The starting design is an 86-residue minibinder with no settled way of sitting on its target, phytanoyl-CoA dioxygenase from Pseudoalteromonas luteoviolacea. Every structure and outcome here is a computer prediction, with no binding measured.

Target sequence: MTQLAAHLLGRKAYLVRAILFNKSASNNWAVPWHQDKTVSVSQQFFMKGWRSWSIKEGVHHAQPSIDFLNQMVTLRLHLNDTDRKNGCLKVIPASHQLGLLSVGAIKTCVEKQSAFNCKMSTGGLLAMRPRLLHCSEKLLSPSQRSVVHLEYSCFELPMGIFWA

Starting binder: MSPEEELERLRKRLKEALENGGSPEELVRLFEALLRVGRSFDAEDRSAFMRGLLRELDRFRRRSNRPFREVLGDAPEILEDFDFNR

Each variant is made from the best design so far, the incumbent, and its substitutions carry forward only if it takes over. Residues belong to the binder unless assigned to the target.

## Four scattered positions

Is p.Glu32Tyr + p.Arg61Asn + p.Phe84Trp + p.Asn85Ser bad news for binding? Yes, predicted binding suffers, and the starting design stays. The substitutions span helix 2, helix 3 and the tail, but neither design docks reliably, so contacts cannot explain the drop.

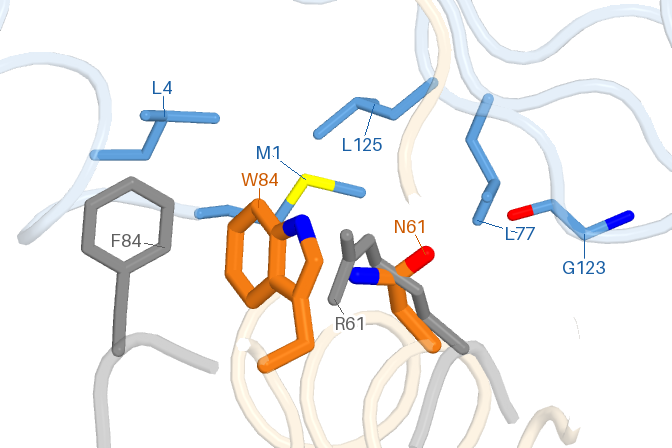
Substitutions p.Phe84Trp and p.Arg61Asn near target Met1, Leu4 and Leu125, with the old binder laid onto the new pose (old side chains gray, new ones orange, target residues blue). Only one of the repeated predictions is pictured each time, with dashes for its possible hydrogen bonds; the description keeps to bonds found in a majority of the models.

## Methionine in the tail

What does p.Phe82Met do to affinity? In the prediction, it leaves it about where it was, so the incumbent stays. Trading an aromatic ring for a flexible hydrophobic chain in this loop still leaves the binder's placement uncertain.

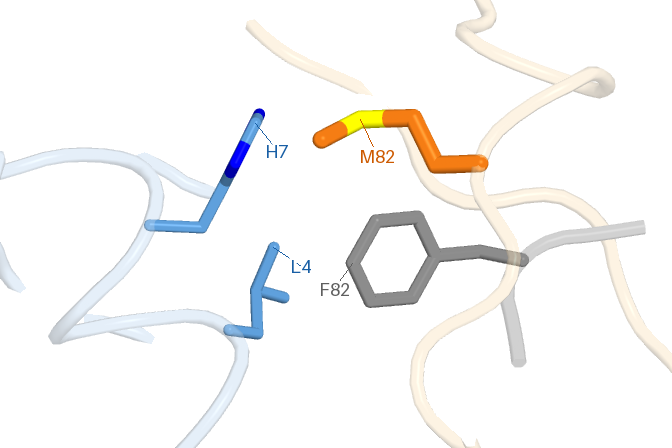
Substitution p.Phe82Met beside target Leu4 and His7.

## Helix 3 and two loop positions

Does p.Met50Phe + p.Arg66Lys + p.Phe84Ala weaken or strengthen the grip? It strengthens the modelled grip, and this variant becomes the incumbent.

A credible pose emerges. Phe50 in helix 3 rests against target Leu15, loop residue Lys66 lies along target Ser121, Thr122 and Gly123, and Ala84 makes no lasting contact. Since the substitutions arrive together, none can claim the credit.

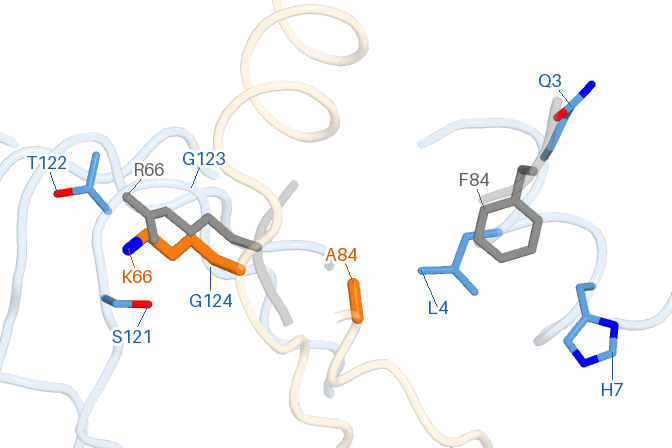
Substitutions p.Arg66Lys and p.Phe84Ala with target Leu4, His7 and Ser121 through Gly124.

## Helix 2 and the loop after strand 1

Is p.Glu25Lys + p.Val28Ile + p.Leu72Phe + p.Asp74Leu a downgrade? No, it is predicted to be a lateral move, and is not kept.

Position 25 loses a faint touch on target Gln144, while 28 moves from target Asn22 to Leu79 and Ser146. Position 72 trades target Met128 and Arg129 for Leu132, and Leu74 reaches target Leu8 and Arg129. The gains and losses may simply cancel.

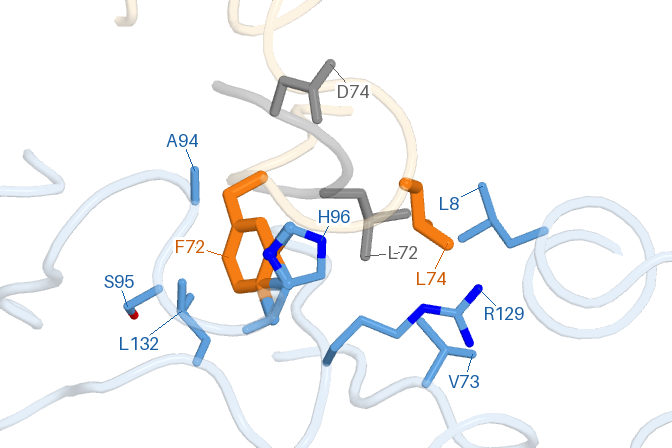
Substitutions p.Leu72Phe and p.Asp74Leu among target Leu8, Arg129 and Leu132.

## Positions 44, 60 and 73

Is binding gained or reduced with p.Glu44Gln + p.Phe60Tyr + p.Gly73Asp? Computed binding is reduced, and the incumbent holds.

Beforehand, Glu44 meets target Phe162, Phe60 lies against target Leu77, Leu79 and Gly123, and Gly73 grazes the target around His96. Afterward, there is no reliable pose. A hydroxyl among leucines or a charged side chain replacing glycine could each be costly.

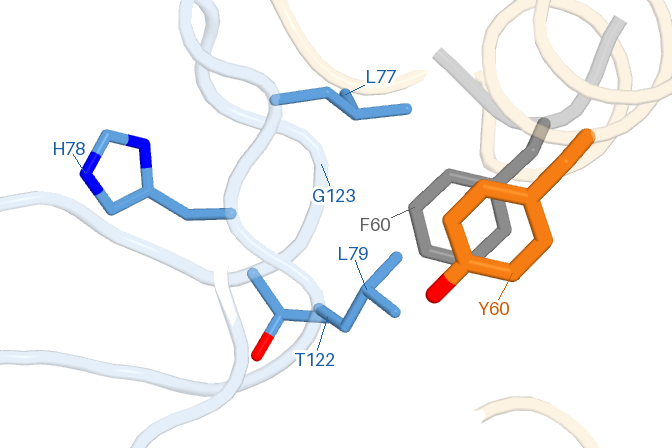
Substitution p.Phe60Tyr near target Leu77, Leu79 and Gly123.

## Two methionines and an asparagine

Does p.Phe50Met + p.Phe68Met + p.Pro76Asn spell trouble for binding? No, the predicted news is neutral, and nothing carries forward.

Met50 still touches target Leu15. In strand 1, Met68 keeps target Leu4 and Leu125 but lets go of Ala127, while position 76 has no stable partner either way. Methionine seems a passable hydrophobic stand-in for both rings.

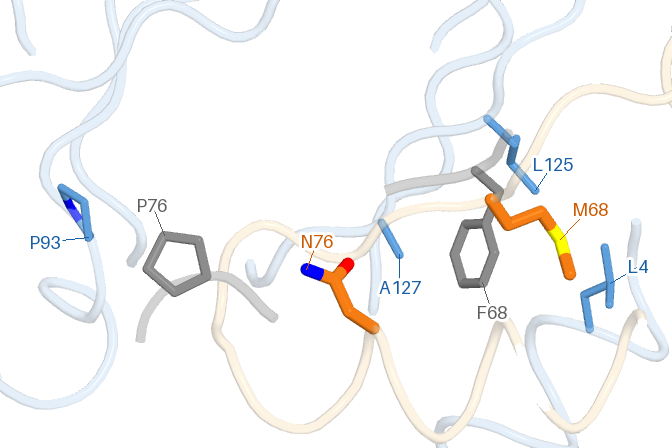
Substitutions p.Phe68Met and p.Pro76Asn with target Leu4, Pro93, Leu125 and Ala127.

## One face of helix 3

What happens to affinity with p.Leu57Ile + p.Phe60Asn + p.Arg61Leu? Predicted affinity falls sharply, and the variant is dropped.

All three original residues meet target Leu77, with Leu57 also reaching target Met1 and Val148, and Arg61 reaching target Leu125. Rewriting this face leaves no dependable pose, although the variant cannot tell us which substitution matters most.

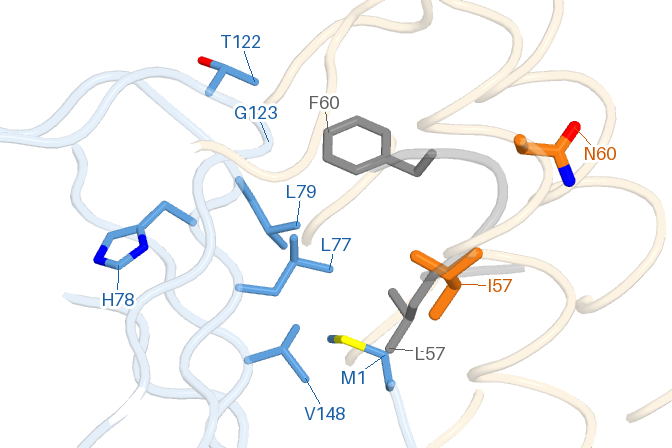
Substitutions p.Leu57Ile and p.Phe60Asn near target Met1, Leu77, Leu79 and Val148.

## A shorter acid in helix 2

Does p.Glu32Asp loosen or tighten the binder's hold? Neither: the modelled hold is essentially unchanged, so Glu32 stays.

The shorter side chain no longer reaches target Leu20, and the binder shifts. Ile78 finds target Val91 and Leu132, perhaps offsetting the loss of Arg69's backbone hydrogen bonds to target Leu125 and Ala127.

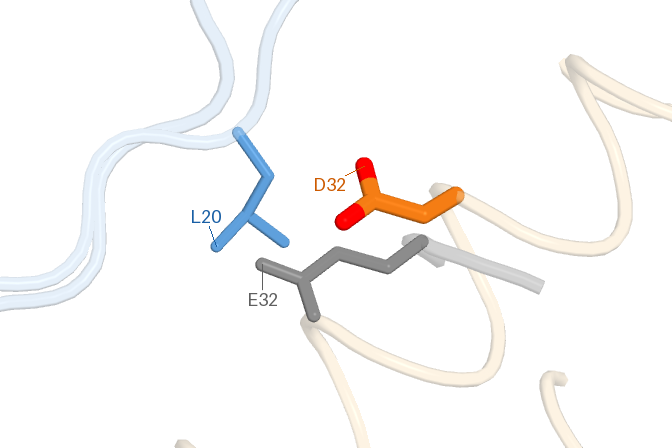
Substitution p.Glu32Asp beside target Leu20.

## Serine at position 60

Should p.Phe60Ser count as a downgrade? Yes, a large predicted one, and Phe60 is retained.

This substitution alone is enough to unsettle the pose. Phenylalanine covers target Leu77, Leu79 and Gly123, and small, polar serine presumably cannot bury that greasy patch. That reading also fits the setback in the variant carrying Asn60.

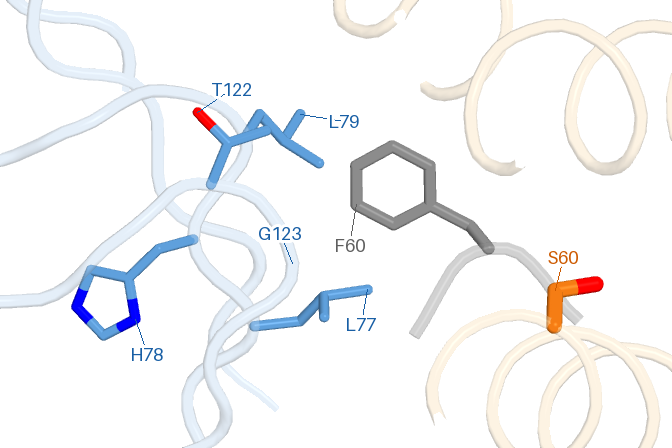
Substitution p.Phe60Ser with target Leu77, Leu79 and Gly123.

## Proline before helix 3

Does binding rise or fall with p.Ala43Pro? It is predicted to rise, and Pro43 joins the incumbent.

Where alanine touches target Phe162, proline nestles against target Ser42 and Ala164. The pose adjusts, bringing Val28 to target Ser146 and Phe60 to target Thr122. Proline restricts the backbone, and may hold this loop in a useful shape.

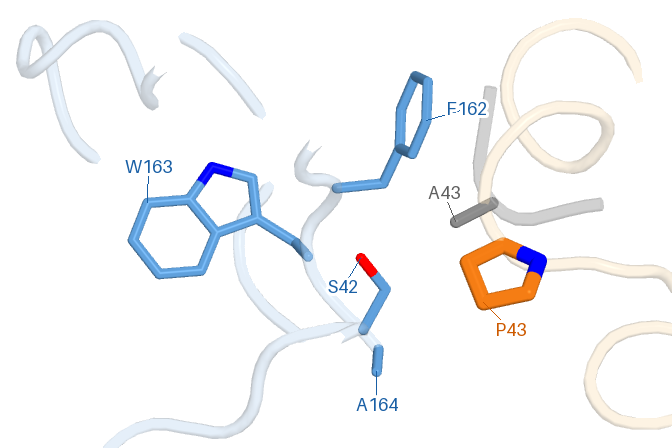
Substitution p.Ala43Pro near target Ser42, Phe162 and Ala164.

## Leucine in strand 1

Is p.Glu70Leu bad news? Yes, computed binding suffers, so Glu70 stays.

Glutamate has no regular partner here, and leucine only brushes target Ala127. The binder shifts toward target Pro93, Phe116 and Met120, while Val28, Leu57 and Phe60 each give up some packing. The added hydrophobic surface apparently finds little to cover.

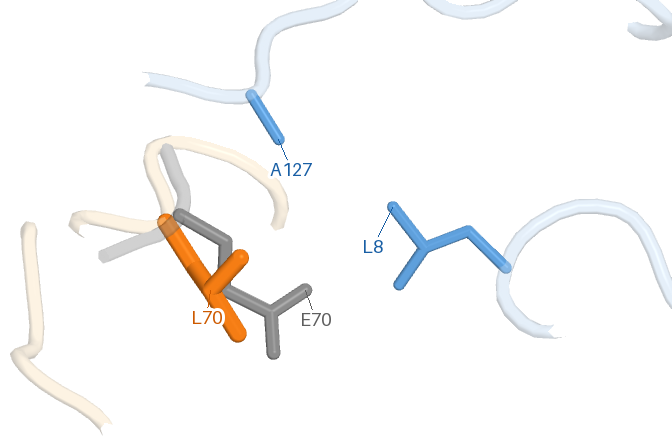
Substitution p.Glu70Leu with target Leu8 and Ala127.

## Two helices and the tail

What does p.Glu25Met + p.Phe31Leu + p.Leu57Pro + p.Phe82Ile do to affinity? It greatly reduces predicted affinity, and is discarded.

In the incumbent, Glu25 and Phe82 lack stable contacts, Phe31 meets target Leu79, and Leu57 meets target Met1, Leu77, Val148 and Leu150. The variant has no trustworthy pose. Proline inside helix 3 is a likely suspect because it interrupts helical hydrogen bonding, but it is not tested alone.

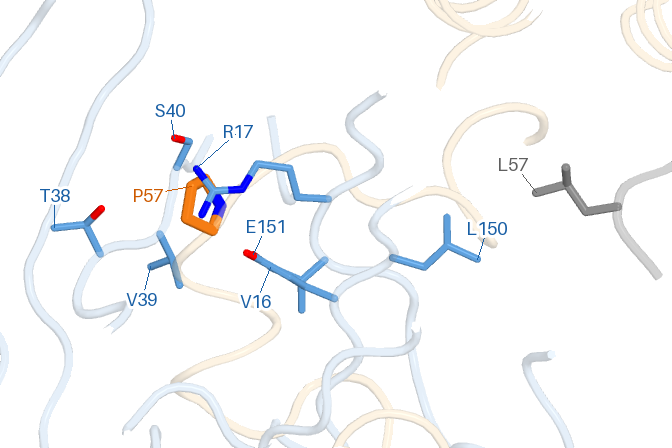
Substitution p.Leu57Pro, with the variant laid onto the earlier design's pose, near target Val16, Arg17 and Leu150.

## Methionine at position 61

Does p.Arg61Met weaken or strengthen the grip? It weakens the modelled grip, and arginine stays.

Arg61 lies across target Leu77 and Leu125. Methionine keeps the latter but exchanges target Leu77 for Met1, and the shifted pose costs Val28, Leu57 and Phe60 some packing. A hydrophobic chain alone seems an incomplete replacement for arginine.

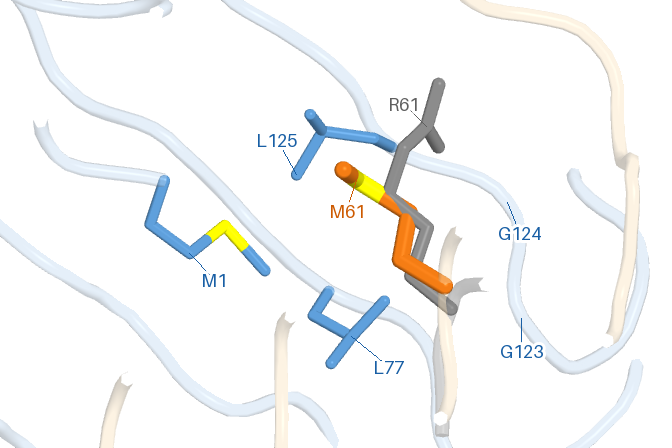
Substitution p.Arg61Met among target Met1, Leu77 and Leu125.

## Both strands, helix 2 and the tail

Is p.Leu35Ile + p.Arg69Met + p.Leu79Phe + p.Asn85Tyr a step down? No, it is a predicted upgrade and becomes the incumbent.

Arg69 has no consistent contact in the outgoing design. Met69 settles against target Phe116, Cys118, Met120 and Leu126, and its backbone hydrogen bonds to target Leu125 and Ala127. In the adjusted pose, Pro67 also bonds to the backbone of target Leu125.

Tyr85 reaches target Leu8, Ile35 keeps target Leu20 but loses Ala18, and position 79 stays unengaged. Methionine plausibly suits its hydrophobic surroundings and steadies the strand pairing, though its share of the gain is not isolated.

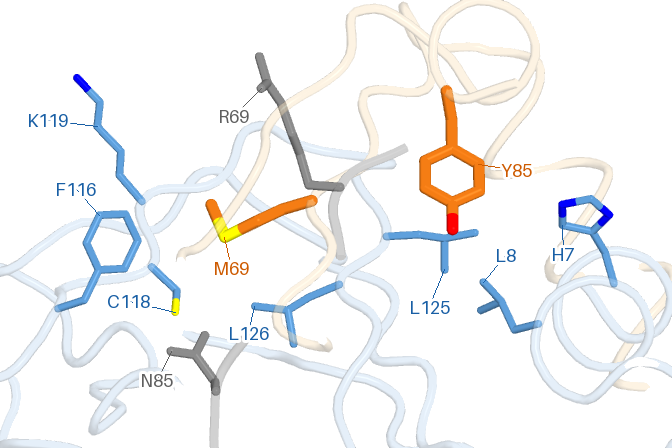
Substitutions p.Arg69Met and p.Asn85Tyr with target Leu8, Phe116, Cys118 and Leu126.

## A ring at position 61

Is binding gained or reduced with p.Arg61Phe? Predicted binding is heavily reduced, so Arg61 remains.

The ring touches target Met1, Leu77 and Leu125, but arginine's hydrogen bond to the backbone of target Gly123 disappears. Val28 also loses target Leu79 and Ser146. Together with the methionine result, this suggests the site prefers a long, flexible chain with a polar tip.

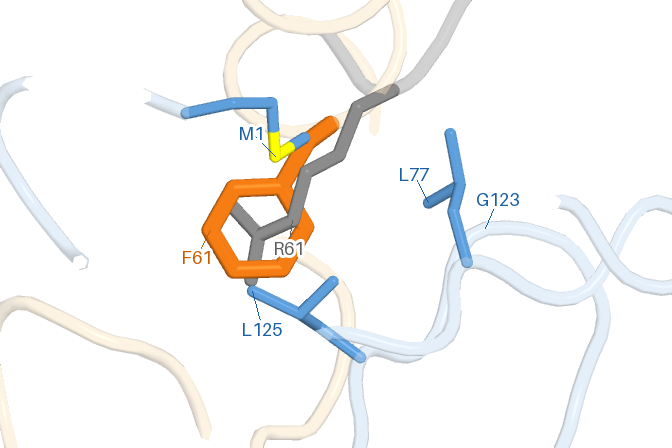
Substitution p.Arg61Phe near target Leu77, Gly123 and Leu125.

## A charge at position 50

Does p.Phe50Arg hurt binding? No, good news: computed binding rises, and this variant takes over.

Arginine preserves the contact with target Leu15 and adds a hydrogen bond to the backbone of target Trp163. Leu54 now meets target Leu15 too. Arginine's hydrocarbon stem probably does the ring's packing job while its tip reaches a polar partner.

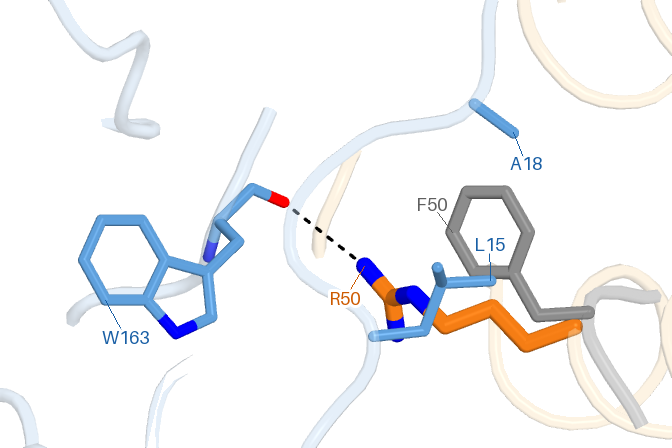
Substitution p.Phe50Arg with target Leu15, Ala18 and Trp163.

## Two prolines and a methionine

How does affinity respond to p.Pro43Ala + p.Pro67Leu + p.Met69Val? It drops steeply in the prediction, and the incumbent stands.

Pro43 sits against target Ser42 and Ala164, while Pro67 and Met69 both touch target Met120 and pair with the target's backbone. With all three replaced, no convincing pose remains. Looser loops and valine's shorter reach could both contribute.

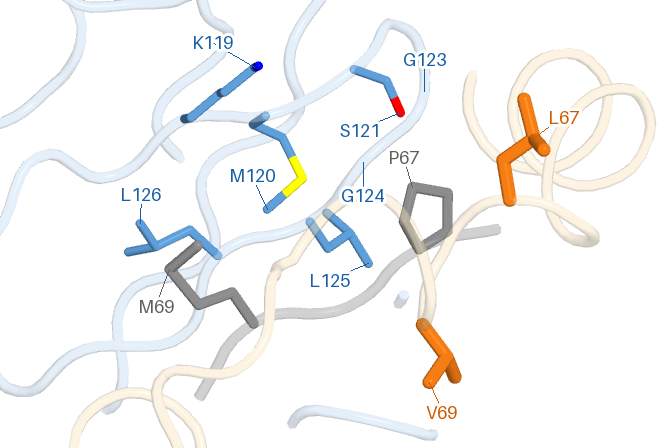
Substitutions p.Met69Val and p.Pro67Leu, with the variant laid onto the earlier design's pose, near target Met120, Leu125 and Leu126.

## Alanine at position 57

Does p.Leu57Ala weaken or strengthen the hold? Neither: the predicted hold is about the same, and Leu57 stays.

Alanine only grazes target Met1 and Leu77 and loses target Val148 and Leu150. Other residues may compensate, as Phe31 reaches target Val148 and Val71 reaches target Met128. Leucine's bulk looks dispensable, so the earlier setbacks involving this position may reflect backbone strain or the accompanying substitutions.

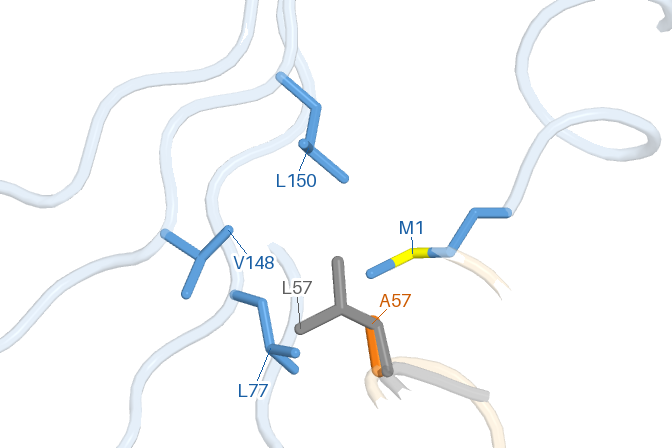
Substitution p.Leu57Ala among target Met1, Leu77, Val148 and Leu150.

## What this target wants

The best design overall is the p.Phe50Arg variant, with a confidently modelled interface and far better predicted binding than the start. Relative to the starting sequence, it carries p.Leu35Ile + p.Ala43Pro + p.Met50Arg + p.Arg66Lys + p.Arg69Met + p.Leu79Phe + p.Phe84Ala + p.Asn85Tyr.

Final binder: MSPEEELERLRKRLKEALENGGSPEELVRLFEALIRVGRSFDPEDRSAFRRGLLRELDRFRRRSNKPFMEVLGDAPEIFEDFDAYR

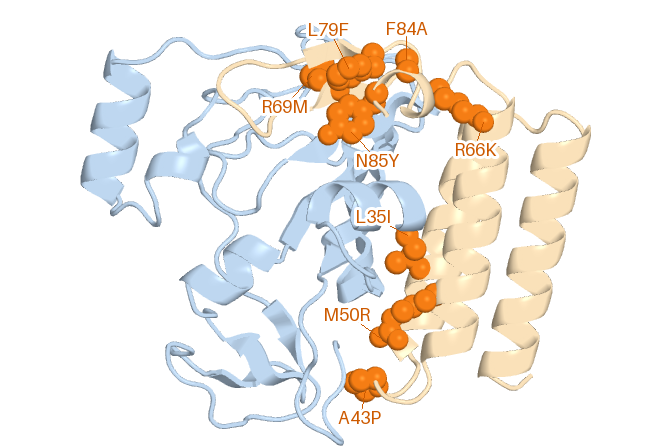
The final complex, with the target pale blue, the binder pale orange, and side chains that differ from the start as orange spheres.

The predictions favor a binder that covers the target's hydrophobic strands while hydrogen bonding to nearby backbone. Single substitutions give the clearest support to four choices: phenylalanine at 60 beside target Leu79, arginine at 61 across target Leu77 and Leu125, arginine at 50 between target Leu15 and Trp163, and proline at 43 beside target Ser42 and Ala164. Both arginines combine packing with a hydrogen bond.

Combined substitutions suggest a second anchor, where Pro67, Met69 and Val71 pair with the backbone of target Leu125 and Ala127. Hydrophobic side chains appear to suit this stretch, with some freedom at 68 and 72. Elsewhere, positions 32 and 57 tolerate shorter residues.

The predictions argue against a small polar residue at 60, purely hydrophobic replacements at 61, leucine at the largely unengaged position 70 and, less certainly, proline within helix 3.